# Side-chain chemistry at the interface of a minibinder and an ArsR-type domain

A binder at this site had to cover nonpolar patches, including a tryptophan ring, while accommodating the lysines, hydroxyl groups and backbone atoms around them. The target was a bacterial HTH arsR-type domain-containing protein, and the starting design was a 91-residue minibinder. All structures and binding effects described here were predicted by computation, and none was measured in a laboratory.

Target sequence: MEHGQAVWLPGDETRRWELHAKFFDGLANPTRLKIIEFLLERGEMNVSQITEAVGMSQSQVSNQLACLKWCGYVTSRSEGKFVYYRVTDPRIREIIRLARAVVADNAEHVRSCTRMGQG

Starting binder sequence: MSNKELREKIEKESGEVFDESKEILKGLNPEEDEELFNIFAAIDIIQAEGVFALKFWREDPDSEFLKEKAEEALKELKEFKKFLEEFVAKQ

Binder helix 2 ran from target S48 and F82 at one end, past L65 and A66, to W70 at the other. Helix 3 touched target W70 and K81. Each mutant was made from, and compared with, the baseline, meaning the best design up to that point. Mutations always refer to the binder.

## The target's strand and loop edge

Predicted affinity following F80R, in helix 3, turned out far higher. The phenylalanine had made no lasting contact, whereas the arginine hydrogen-bonded to target S78 and the backbone of G80 and K81. Its long reach and multiple donors plausibly suited this polar edge. Helix 2 also gained packing against target Q58, A66 and K81, although binder E34 lost its packing on S48. F80R entered the baseline.

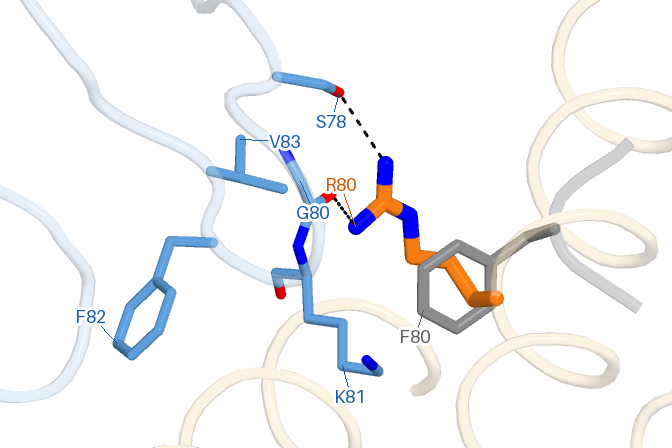
F80R near target S78, G80 and K81, with the old side chain in gray, the new one in orange and target residues in blue. Each close-up shows one of several predicted models, with close polar atoms joined by dashes; the discussion ignores those that don't recur across predictions.

R80S, at the same position, was predicted to impair binding. All of the arginine's hydrogen bonds disappeared, and binder E49 no longer rested against target A66. Serine, though polar, was presumably too short to span the gap, and arginine was retained.

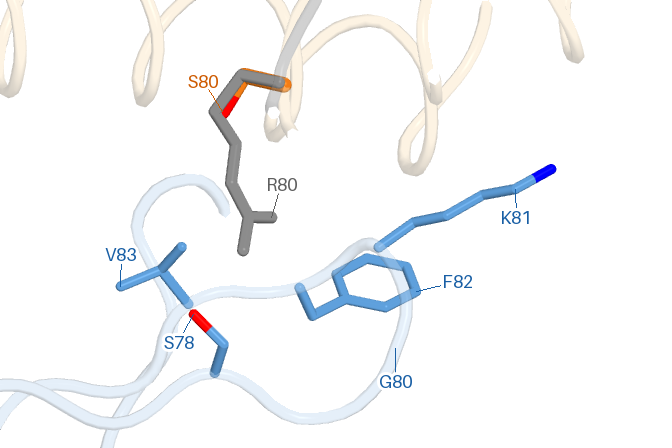
R80S beside target S78, G80 and K81.

## Helix 2 along the target's helices

For N38S, the computed direction of binding was downward. The asparagine had hydrogen-bonded to the backbone of target V47 and S48 and to the S48 side chain. Serine still touched target F82 but bonded to the K81 backbone instead, while binder E34 lost its bond to S48. One hydroxyl apparently could not replace an amide that both donates and accepts hydrogen bonds.

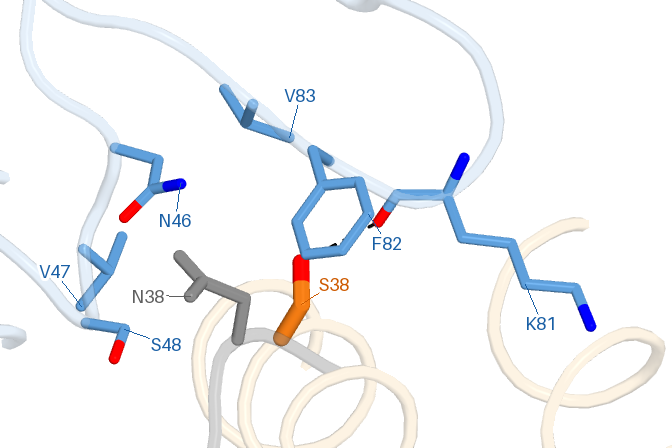
N38S among target V47, S48, K81 and F82.

The F37A mutant was expected to bind about as tightly as the baseline. The ring had covered target V47, S48, T51 and Q58, whereas alanine offered only a backbone hydrogen bond to Q58. Binder E34 and N38 also each lost a bond involving target S48. The contacts did not explain why these losses were tolerated, and F37 stayed in place.

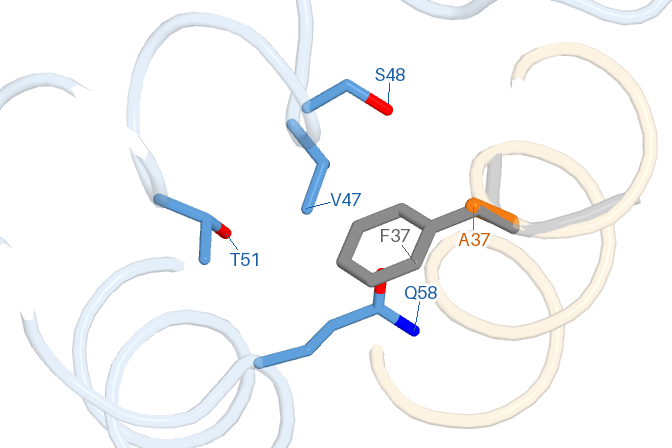
F37A facing target V47, S48, T51 and Q58.

Modelled affinity after A53V was lower. Both residues lay against target W70, but with valine, binder K69 lost contact with that ring, and binder F40 and E49 lost packing on target Q58 and A66. The branched side chain may have crowded a close fit and shifted the helix, so alanine was kept.

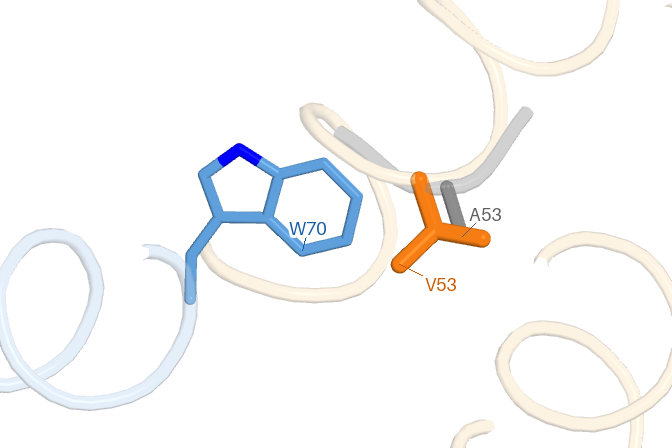
A53V next to target W70.

N38L was predicted to impair binding severely, and was discarded. Leucine touched target N46, S48 and F82 but could make none of the asparagine's hydrogen bonds, and neighbouring binder residues lost packing on target T51, Q58 and F82. Together with N38S, this suggested that the position needed polar groups at the right reach, which similar bulk could not replace.

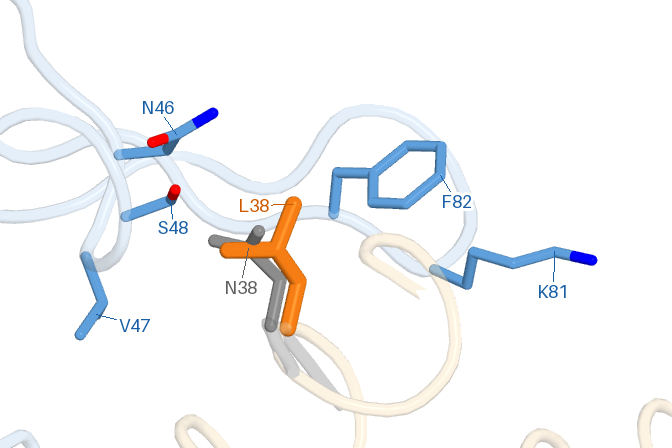
N38L near target N46, V47, S48 and F82.

For A48F, predicted binding moved in neither direction. Alanine had only grazed target A66, while phenylalanine spread over S62, N63 and A66. This partly polar surface perhaps offered little reward for an aromatic ring, and the baseline was unchanged.

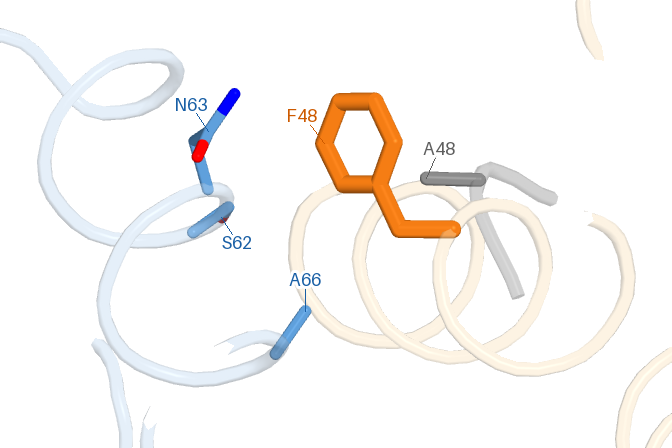
A48F opposite target S62, N63 and A66.

## Helix 3 beside the target's loop

The R80K mutant was expected to bind less tightly than the baseline. Lysine preserved the charge and the hydrogen bond to target S78, but not the bonds to the G80 and K81 backbone, and binder E49 again lost packing on target A66. Arginine, which was retained, therefore seemed to contribute more than charge, perhaps because its guanidinium group could reach several acceptors.

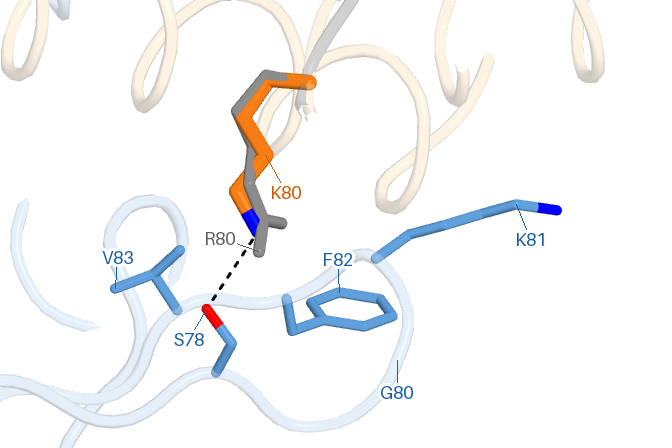
R80K beside target S78, G80 and K81.

Predicted affinity following F83V/F87H turned out higher. Binder F83 had lain against target G80 and K81, and the smaller valine kept only K81. Where F87 had lacked a stable partner, histidine packed against target K81 and hydrogen-bonded to it. Binder A42 also reached target V83, although R80 retained only its bond to the G80 backbone and F40 left target Q58. A smaller, more polar surface may have fitted the loop better, but neither mutation was tested alone. Both joined the baseline.

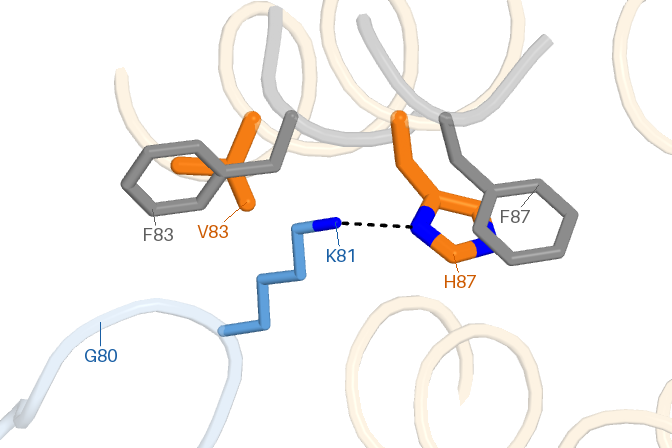
F83V/F87H alongside target G80 and K81.

## The central face and the tryptophan patch

D44K, in helix 2, was predicted to make no appreciable difference to binding. Aspartate had rested against target S62, whereas lysine hydrogen-bonded to Q58 and S59. These uncharged polar partners could evidently accommodate either charge, and the mutation was not adopted.

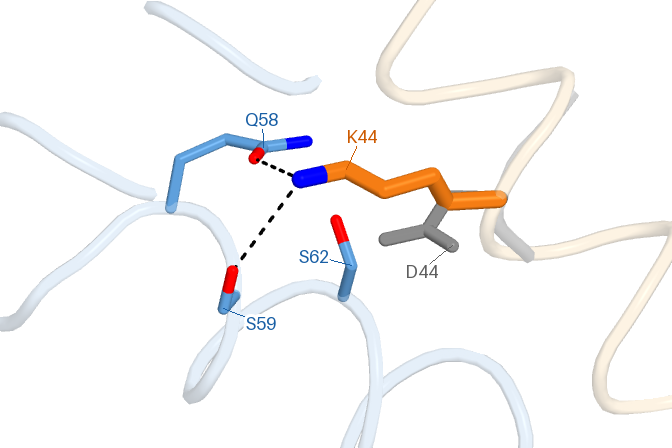
D44K near target Q58, S59 and S62.

For E49D, also in helix 2, the computed direction was downward. Both acids formed a salt bridge with target K69, but only glutamate also packed against A66 and K69. Its extra methylene probably supplied useful contact beyond the charge pairing, and glutamate was kept.

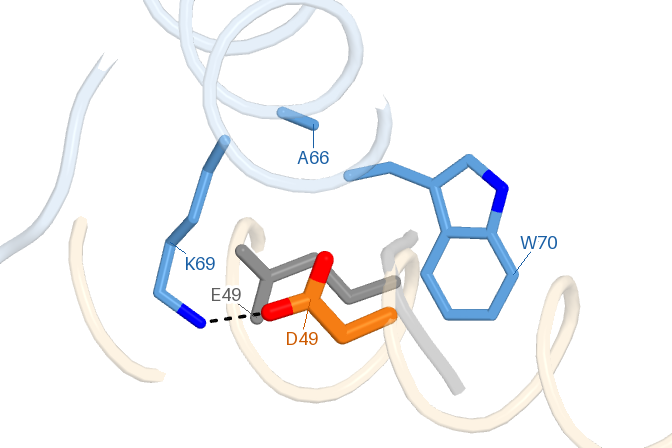
E49D beside target A66, K69 and W70.

The F65W mutant, altered in helix 3, was expected to bind more tightly than the baseline. Phenylalanine had made no persistent contact, but the larger indole reached target W70. It plausibly extended the cover already provided by binder F52, A53, F56, L66 and K69. F65W was carried forward.

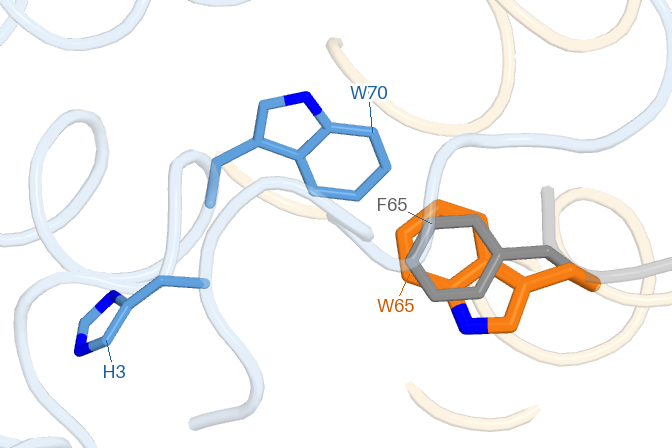
F65W with target H3 and W70.

Modelled affinity after A48L, in helix 2, was essentially unchanged. Leucine replaced alanine's marginal contact with packing on target N63 and A66. As with phenylalanine, added nonpolar bulk at this position brought no evident benefit, so alanine remained.

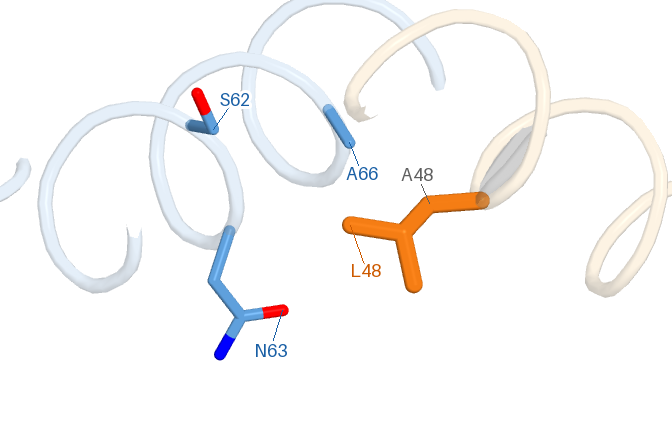
A48L opposite target S62, N63 and A66.

## The rim of the interface

E31D, in the loop before helix 2, was predicted to leave binding much as it was. Neither acid engaged the target consistently, so shortening the side chain presumably disturbed little. It was not adopted.

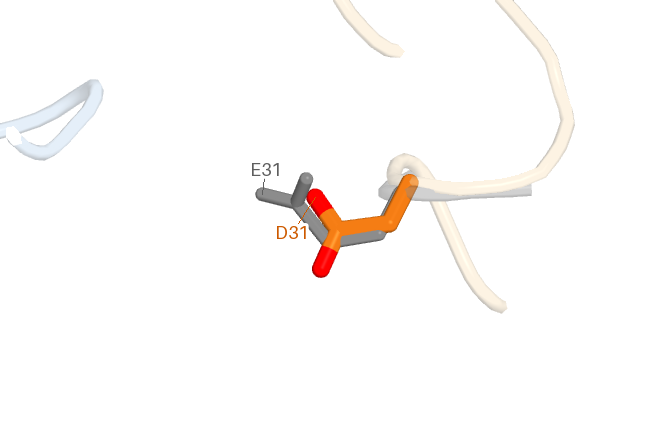
E31D, with no target residue close enough to be drawn.

For E35M, near the start of helix 2, predicted binding moved downward. Methionine preserved the packing on target K81 and F82 but could not form glutamate's salt bridge with K81. Loss of that charge pair was the likely cost, which a new contact between binder R80 and target V83 did not offset. Glutamate was retained.

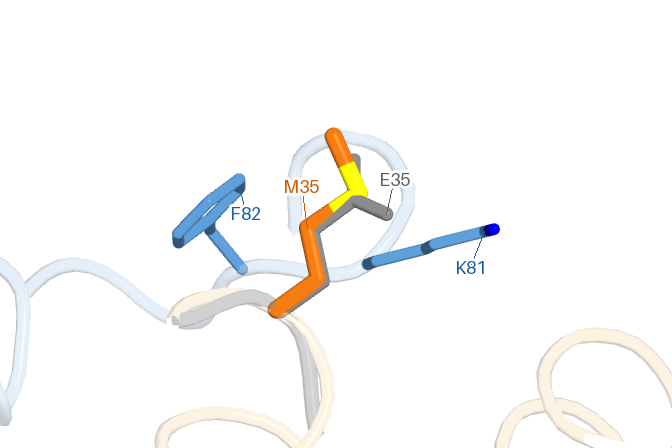
E35M against target K81 and F82.

The E31D/F40D mutant was expected to bind far less tightly than the baseline, and was discarded. Neither original residue had held a lasting target contact in that baseline, and the mutant could not be placed reliably on the target, so contacts offered no explanation. Because E31D alone had been neutral, suspicion fell on F40D, although it was not tested separately. Replacing a ring with a short acid may have destabilized helix 2 or its packing within the binder.

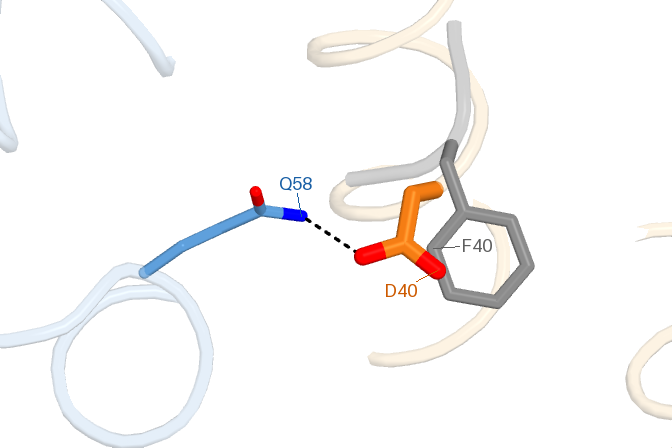
F40D near target Q58.

Predicted affinity following K90E, in helix 3, turned out about the same. Lysine had lacked a regular partner, whereas glutamate formed a salt bridge with target K81. That residue was already paired with binder E35, so another acid may have added little. K90E was not adopted.

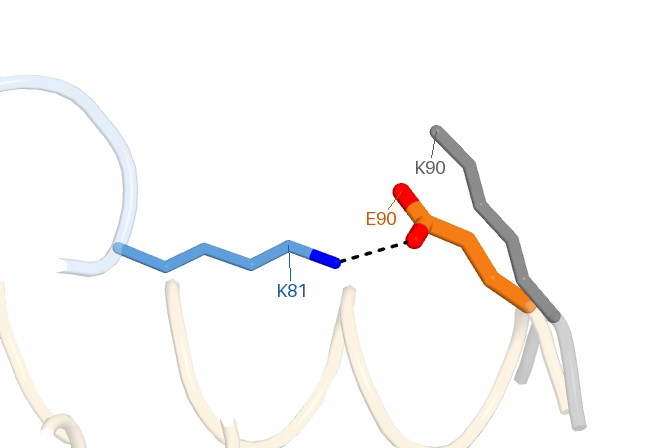
K90E beside target K81.

## What the target asks of a binder

The best design carried F65W/F80R/F83V/F87H and was predicted to bind far better than the starting design, with a confidently modelled interface.

Final binder sequence: MSNKELREKIEKESGEVFDESKEILKGLNPEEDEELFNIFAAIDIIQAEGVFALKFWREDPDSEWLKEKAEEALKELKERKKVLEEHVAKQ

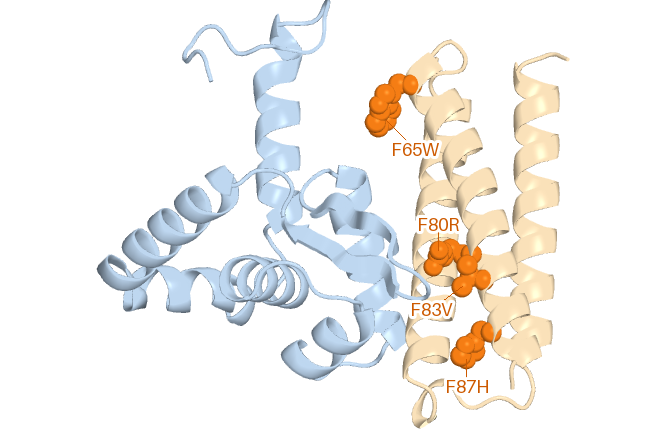
The final complex, with the target in pale blue, the binder in pale orange and side chains that differ from the start as orange spheres.

The predictions favored well-placed polar groups at one end of the site. Binder position 38 was best served by asparagine, bonded to target V47 and S48. At position 80, arginine reaching the loop backbone at target G80 outperformed phenylalanine, serine and lysine. Target K81 was well matched by glutamate at binder position 35 and by valine and histidine, introduced together, at 83 and 87.

Toward the other end, the predictions favored close packing. Binder I45 covered the central patch around target L65 and A66, though it was never varied, and glutamate at 49 both packed against target K69 and paired with its charge. Target W70 was best surrounded by aromatic residues, including binder F52, F56 and W65, with a small alanine at 53.

The changes to avoid, according to the models, were shortening the side chains at binder positions 38, 49 and 80, replacing the polar groups at 35 and 38 with nonpolar ones, adding a branch at 53 and, probably, placing aspartate at 40. Extra bulk at 48, charge reversal at 44 or 90 and removal of the ring at 37 made little predicted difference, so the gain or loss of a contact was not in itself a reliable guide.